Q: The target is single-stranded DNA-binding protein from Aerococcus: MNQVQLIGRIVRDVTLQTVGQDQKKIVRNAIAVNNYRHHDKNANFIPIIAWNQRAQLMADYLQKGDEVGIVGHLHSYHYENQQGQTVHALEVVISELTFLRKKQNQSLTFDDLVGNPDEKIAQ

The starting minibinder is: DRFTVDEFSEIMDAHDKQLSKMRKIVDANGGDPALVKIRDKTAEAFHIIKLEMLAKLNEQAAEEQ

Modelled complex:
Amino acid sequence: MNQVQLIGRIVRDVTLQTVGQDQKKIVRNAIAVNNYRHHDKNANFIPIIAWNQRAQLMADYLQKGDEVGIVGHLHSYHYENQQGQTVHALEVVISELTFLRKKQNQSLTFDDLVGNPDEKIAQ
Amino acid sequence: DRFTVDEFSEIMDAHDKQLSKMRKIVDANGGDPALVKIRDKTAEAFHIIKLEMLAKLNEQAAEEQ
């Protein structure tokens, strides 16, 4: 089993890109996860990646600073550093998104009536 | 070299703007394989830099403890 569950904030603006000849959609970003164990205001910055429909969903609904819950799996990425050593990094490949930050102070909106608010995830 | 999350974000935003320009050039040229290859190699180089900067941000946070 390879599963990760995180709650944190999107670190930078979400930009939808394409890669490959088949123009697959990709979003690469990071999530800042608070380190409550140390009672400090430190965060861990975890690289995240989304493909195709998940990438589009992020680009449509998320921006820098938004709080999000994610479910995904760890993917091992590697590259050579300047010393010729192989460096291994881990990134989270997203499979599920839960939008936790919501717009406040709206008495009645079309978003409430028209959207698909499984707990207002469209926002 | 030490940097803030905001400085990281600014650099990554500049990378994304460049990739978006390259995507438009690829699209305007019908997905020319040579242009696709250049965009993809550039995106890979930017991704490596991103991973290194994220690792450094995490190291900086640990050192401030």
């Amino acid at each position: 089993m390879n599963q990760v569950q995180l709650i944190g904030r999107i670190v930078r603006d979400v930009t939808l890109q394409t890669v490959g000849q088949d123009q697959k959609k990709i979003v690469r970003n990071a999530i800042a996860v608070n380190n409550y164990r140390h009672h400090d205001k430190n965060a861990n910055f975890i690289p995240i990646i989304a493909w195709n429909q998940r990438a589009q969903l992020m680009a449509d609904y998320l921006q820098k600073g938004d709080e999000v819950g994610i479910v995904g799996h760890l993917h091992s990425y590697h590259y050579e550093n300047q010393q010729g050593q192989t460096v291994h990094a881990l990134e989270v490949v997203i499979s599920e998104l839960t939008f936790l930050r919501k717009k406040q102070n709206q008495s009645l909106t079309f978003d409430d009536l028209v959207g698909n608010p499984d707990e207002k995830i469209a926002q | 070299d030490r940097f803030t999350v905001d400085e990281f974000s600014e650099i990554m935003d500049a990378h994304d703007k460049q990739l978006s320009k390259m995507r438009k050039i690829v699209d305007a040229n019908g997905g020319d394989p040579a242009l696709v290859k250049i965009r993809d190699k550039t995106a890979e180089a930017f991704h490596i830099i991103k991973l290194e900067m994220l690792a450094k941000l995490n190291e900086q946070a640990a050192e401030e403890q």

Where do they meet?

A: The binder's two helices lie against target strands and loops. Helix 1 follows the target from V11 to Q23, while helix 2 also reaches target R28, F45, P47, Y77 and Y79. All structures and binding effects here are computed, not measured.

Q: Is the binder mutant D16W predicted to improve on the start?

A: No, it is a large step backward. In helix 1, D16 forms a salt bridge with target R12 and contacts T15 and Q17. Tryptophan removes the charge and probably crowds the site, though the mutant cannot be placed reliably.

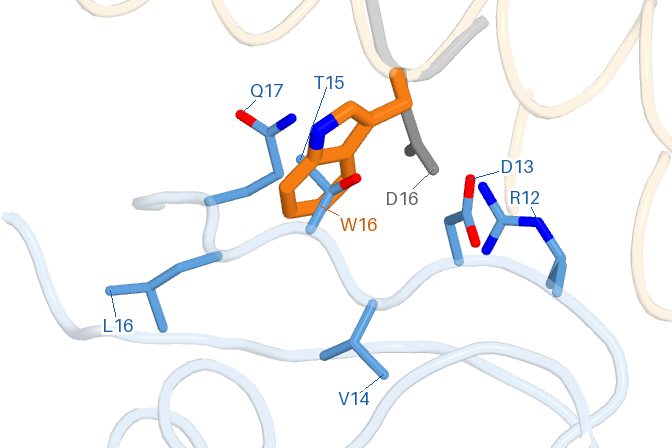
D16W overlaid on the earlier pose, with the old side chain gray, the new one orange and target R12 through Q17 blue. Only one of the repeated predictions is pictured each time, with dashes for its possible hydrogen bonds; only those that persist from model to model count as bonds in the text.

Q: How do I38A, H47Y and K50W look for binding?

A: Promising: predicted binding improves, making this the running best. In helix 2, W50 replaces a lysine unfavorably close to target R12, resting against V11, R12, N29 and A30 and hydrogen-bonding to the N29 backbone. Y47 keeps histidine's contacts with target R28, Y77 and E91 and adds I49. Position 38 has no lasting contact either way.

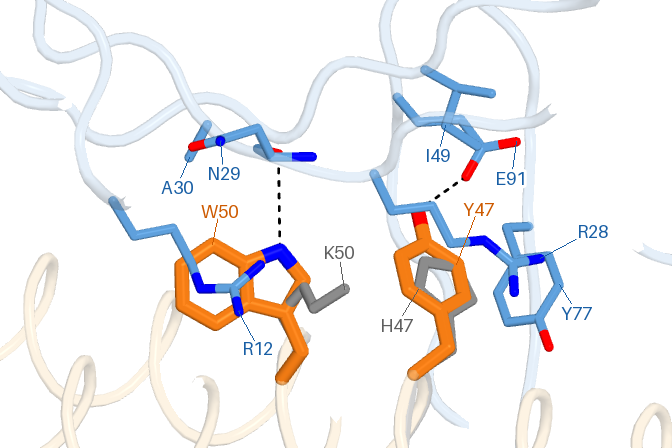
H47Y and K50W among target R12, R28, N29, A30, I49, Y77 and E91.

Q: Is I49T worse at binding than the running best?

A: No, it is predicted to be equivalent, and is not kept. Neither side chain at binder position 49 steadily engages the target.

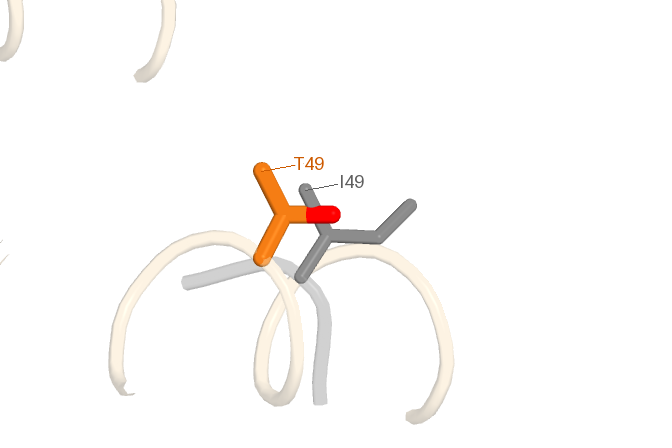
Binder mutation I49T, with no target residue near enough to draw.

Q: Summarize the binding consequence of M12L, R39M and I48V.

A: Essentially unaltered binding is predicted, so none is kept. M39 gives up arginine's hydrogen bonds to target T18, G20 and Q23, while L12 still meets target R12 and V48 still meets target Y79. New helix 1 contacts with target R12 and D13 may offset the losses.

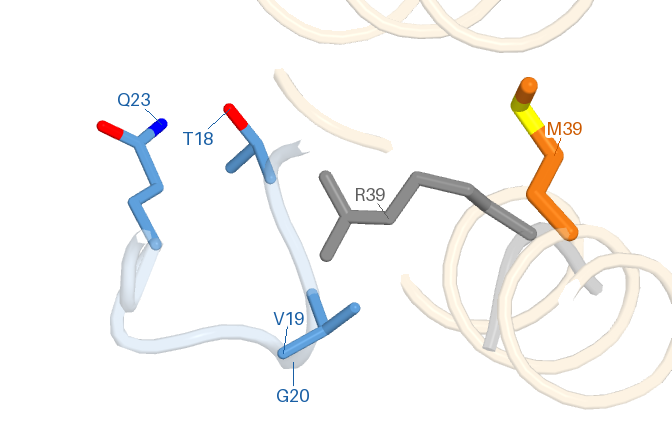
R39M beside target T18, V19, G20 and Q23.

Q: Do R39L, A43E and L51R make the association less stable?

A: Yes, modeled stability falls, despite new salt bridges from E43 to target R28 and from R51 to target E91. L39 loses arginine's hydrogen bonds, and position 51 loses target Y79. Burying new charges may cost more than pairing them repays.

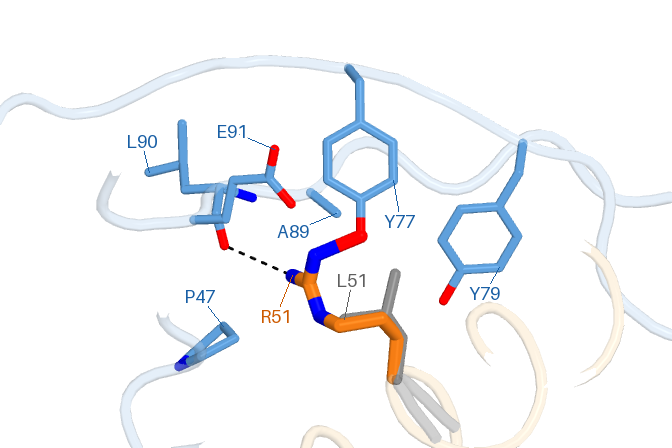
L51R with target P47, Y77, Y79, L90 and E91.

Q: Does L51P disrupt the association?

A: No, predicted association is about the same, and leucine stays. Proline keeps target Y79 but loses P47 and Y77. Since proline also tends to strain helices, the contacts leave this tolerance unexplained.

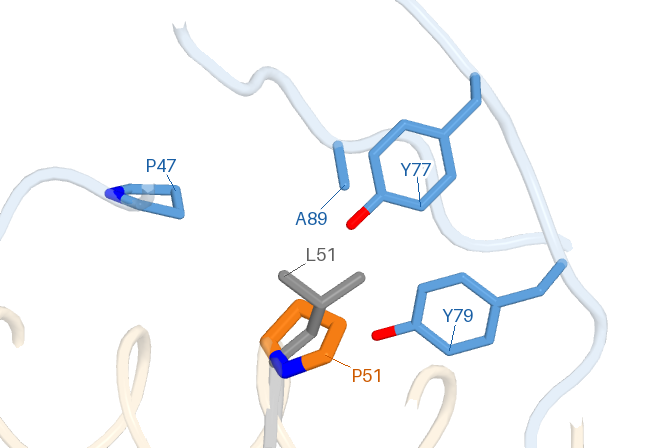
L51P near target P47, Y77, Y79 and A89.

Q: Is the mutant with S9N, D16N and E44R an improvement?

A: No, it is predicted to be far worse. N16 still touches target T15 but loses the R12 salt bridge, and R44 loses glutamate's hydrogen bond to target Y77. Position 9 remains marginal. Either lost acid could be responsible.

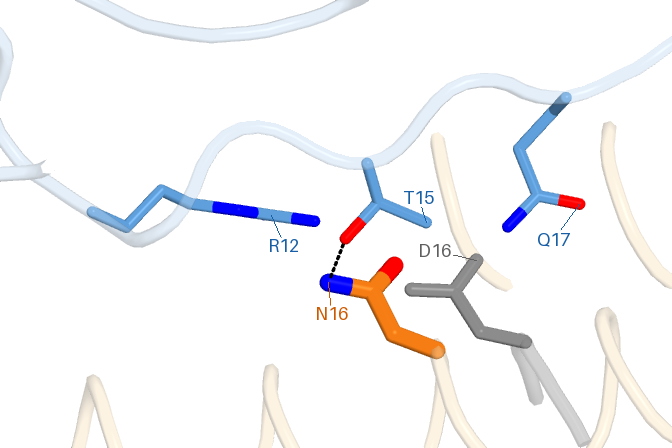
D16N beside target R12, T15 and Q17.

Q: How do L19H, L51V and N58W look?

A: Poor; computed binding deteriorates sharply. H19 gains contact with target Q17 and T18, but the shorter V51 only grazes target Y77 and Y79. W58 lies against target N44 and F45 without asparagine's hydrogen bond to the F45 backbone. That loss may matter, but is not isolated.

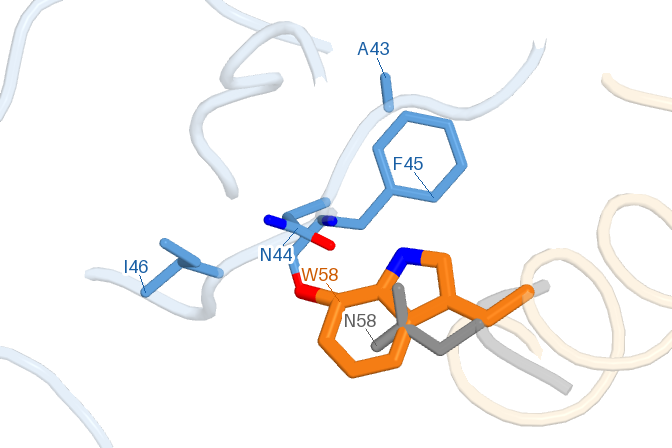
N58W with target A43, N44, F45 and I46.

Q: Is W50I worse at binding than the running best?

A: Yes, it is predicted to be worse. Isoleucine holds none of tryptophan's contacts with target V11, R12, N29 and A30. Hydrophobicity alone seems insufficient here: the indole ring offers both reach and a hydrogen-bond donor.

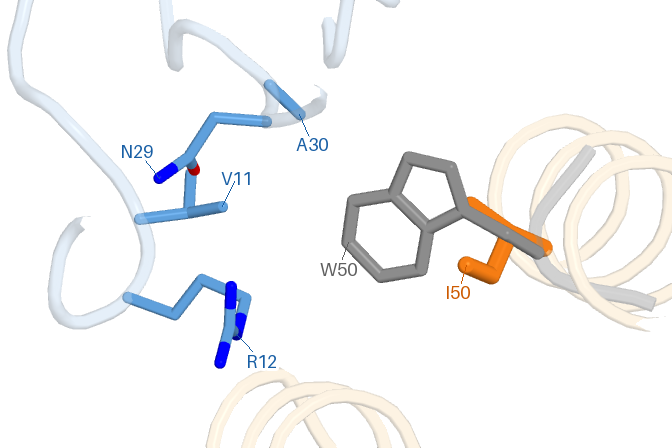
W50I among target V11, R12, N29 and A30.

Q: What is the binding consequence of S9Q, L19F and E52Q?

A: Reduced binding is expected. Q9 reaches target F110 and F19 leans on target Q17, but Q52 loses glutamate's hydrogen bond to target Y79. Helix 1 also loses hydrogen bonds to target L16 and Q17, suggesting that larger side chains disturb its fit.

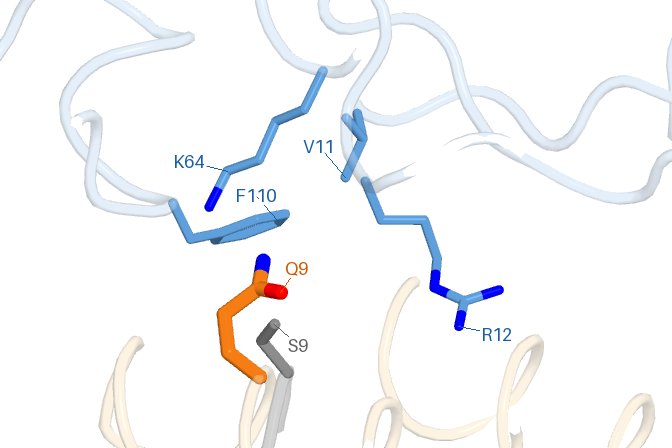
S9Q near target V11, R12, K64 and F110, with the old binder overlaid on the new pose.

Q: Do R23M, R39E and I48L destabilize the association?

A: Yes, it becomes much less stable in the prediction. The two arginines ordinarily hydrogen-bond to the target backbone at L16, T18 and G20, and I48 touches target Y79. Removing both donors may release that stretch, but the mutant's placement is too uncertain to tell.

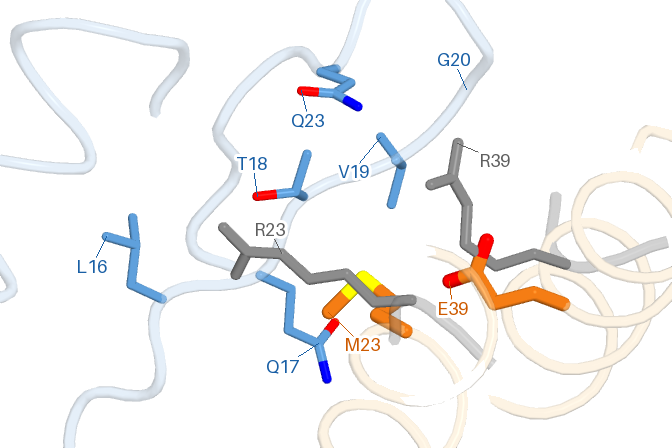
R39E and R23M along target L16 through G20 and Q23.

Q: Does E44P disrupt the association?

A: Yes, severe disruption is predicted. E44 lies against target Y77 and hydrogen-bonds to it, whereas proline makes no lasting contact. Lacking a backbone NH, it may also distort the middle of helix 2.

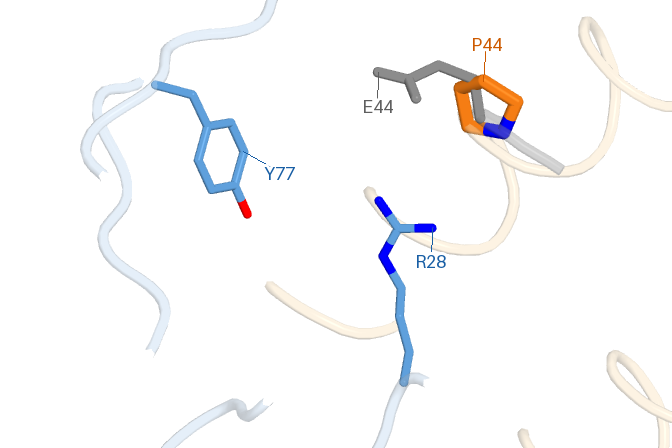
E44P beside target R28 and Y77.

Q: Is A43W predicted to improve on the running best?

A: No, it is a step backward. Alanine only brushes target R28, while tryptophan reaches V19, I26 and I49. However, binder V5 loses target F45, and binder R39 loses a hydrogen bond to target T18. The bulk may gain local contact at the expense of overall fit.

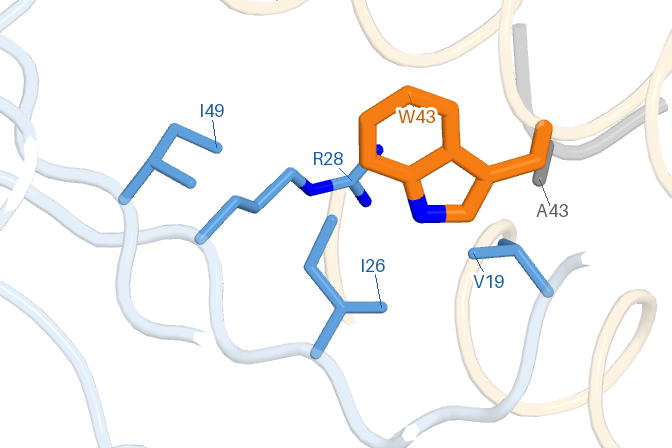
A43W among target V19, I26, R28 and I49.

Q: How do D6E, Y47K and N58L look for binding?

A: Poor; predicted binding drops steeply. E6 loses aspartate's salt bridge to target K64. K47 gives up target I49, Y77 and E91 and puts positive charge beside R28. L58 cannot hydrogen-bond to the target F45 backbone as asparagine does. All three could contribute.

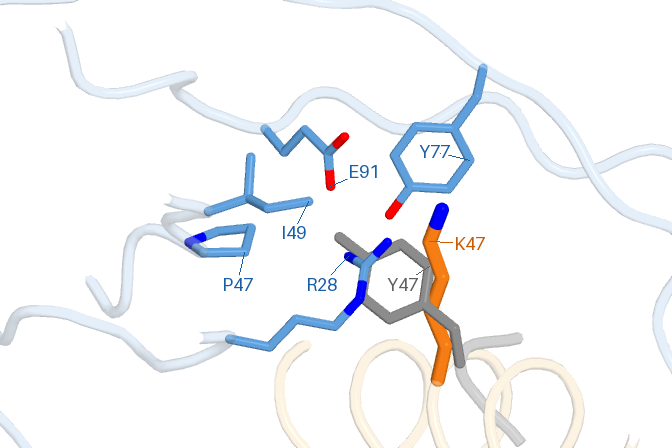
Y47K with target R28, P47, I49, Y77 and E91.

Q: Is the mutant with V26Y, L57M and E64W worse at binding?

A: Yes, far worse in the model. Y26 loses valine's faint contact with target Q23, M57 stays on target F45, and position 64 still only skims target N42. Binder R23 and R39 each lose a contact, but these changes do not clearly explain so large a drop.

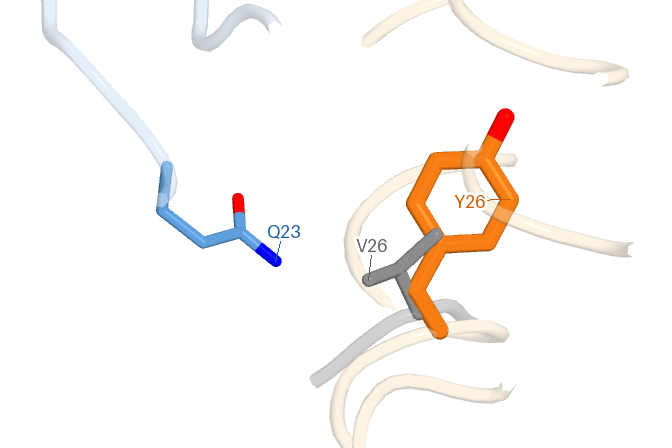
V26Y near target Q23.

Q: Summarize the binding consequence of S9A.

A: Enhanced binding is predicted, and this becomes the running best. Serine hardly reaches target R12 and K64, whereas alanine settles against R12. Its methyl group may suit arginine's aliphatic stem, and its preference for helices may steady helix 1.

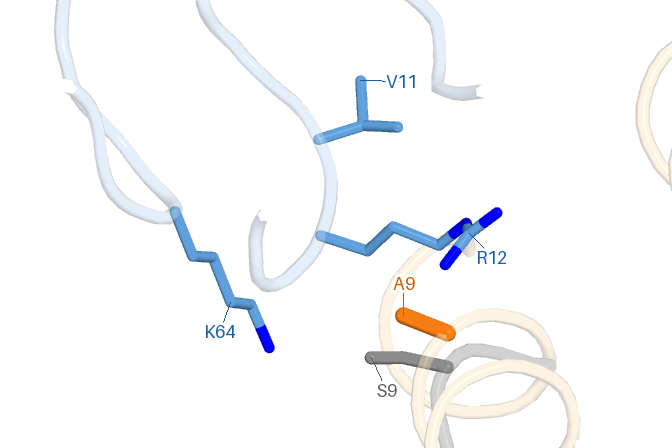
S9A beside target V11, R12 and K64.

Q: Does R39K make the association less stable?

A: No, computed stability is about the same, and arginine stays. Lysine loses target V19 and G20 but keeps a hydrogen bond to the T18 backbone, so arginine's fuller network seems dispensable.

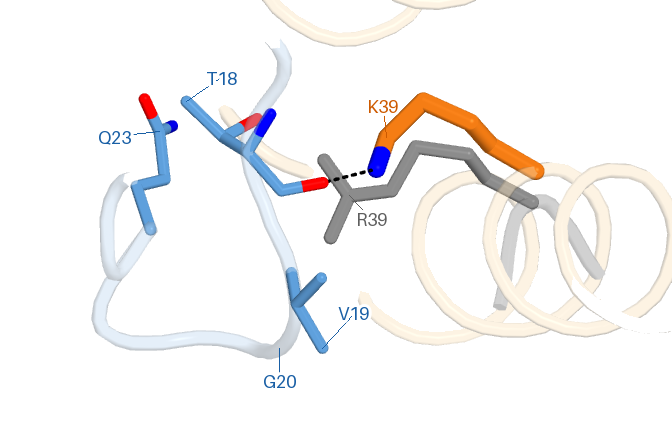
R39K with target T18, V19, G20 and Q23.

Q: Do R23Q, R39K and K56R disrupt the association?

A: No, it is predicted to be largely unaffected, and none is kept. Glutamine at binder position 23 trades a hydrogen bond to the target L16 backbone for bonds to target T18 and Q23. K39 holds the target T18 backbone, and position 56 remains out of steady contact.

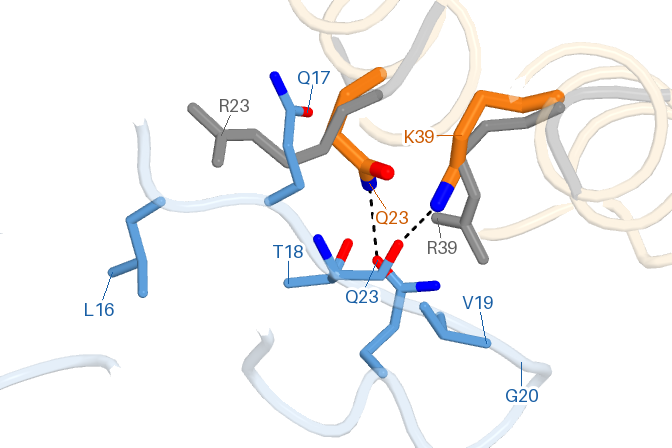
R39K and R23Q along target L16 through G20 and Q23.

Q: Is Y47H predicted to improve on the running best?

A: No, it is roughly equal, so tyrosine stays. Histidine loses target I49 but keeps R28, Y77 and E91, adding a hydrogen bond to R28. Together with W50I, this reversal points to K50W as the main source of the earlier triple mutant's gain.

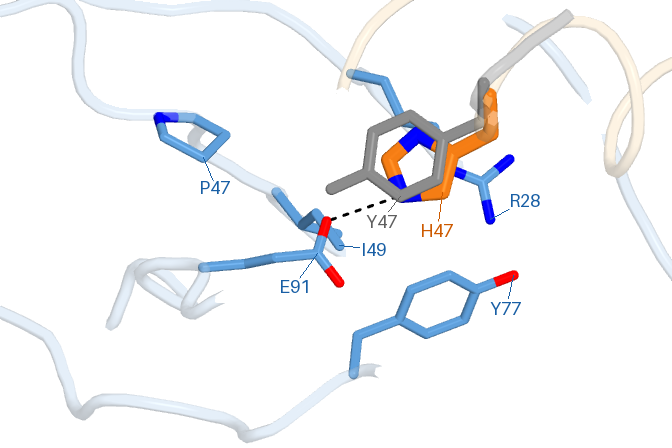
Y47H among target R28, P47, I49, Y77 and E91.

Q: Which design is best overall?

A: The one carrying S9A, I38A, H47Y and K50W, which has a confidently modeled interface and is predicted to bind far better than the start: DRFTVDEFAEIMDAHDKQLSKMRKIVDANGGDPALVKARDKTAEAFYIIWLEMLAKLNEQAAEEQ

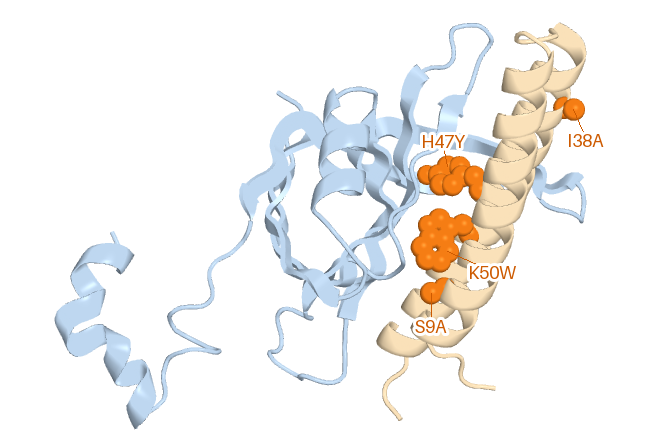
The final complex, with the target pale blue, the binder pale orange and side chains that differ from the start as orange spheres.

Q: What does this target want from a binder?

A: The predictions favor tryptophan at binder position 50, covering target V11, R12, N29 and A30, and alanine at 9 against target R12. They also favor keeping D16 paired with target R12 and E44 with target Y77. Tyrosine or histidine suits position 47, between target R28, Y77 and E91. N58 appears worth keeping for its bond to the target F45 backbone, though that evidence comes from combined mutations.

Binder positions 23 and 39 accept other hydrogen-bond donors, and 39 even tolerates methionine in one combination. Leucine at 51 fits target P47, Y77 and Y79, although proline is tolerated.

The predictions argue against tryptophan at 16 or 43, proline at 44 and isoleucine at 50. Less certainly, they disfavor positive charge beside target R12 or R28, and removing the donors at 23 and 39 together. Extra contacts alone do not ensure better predicted binding.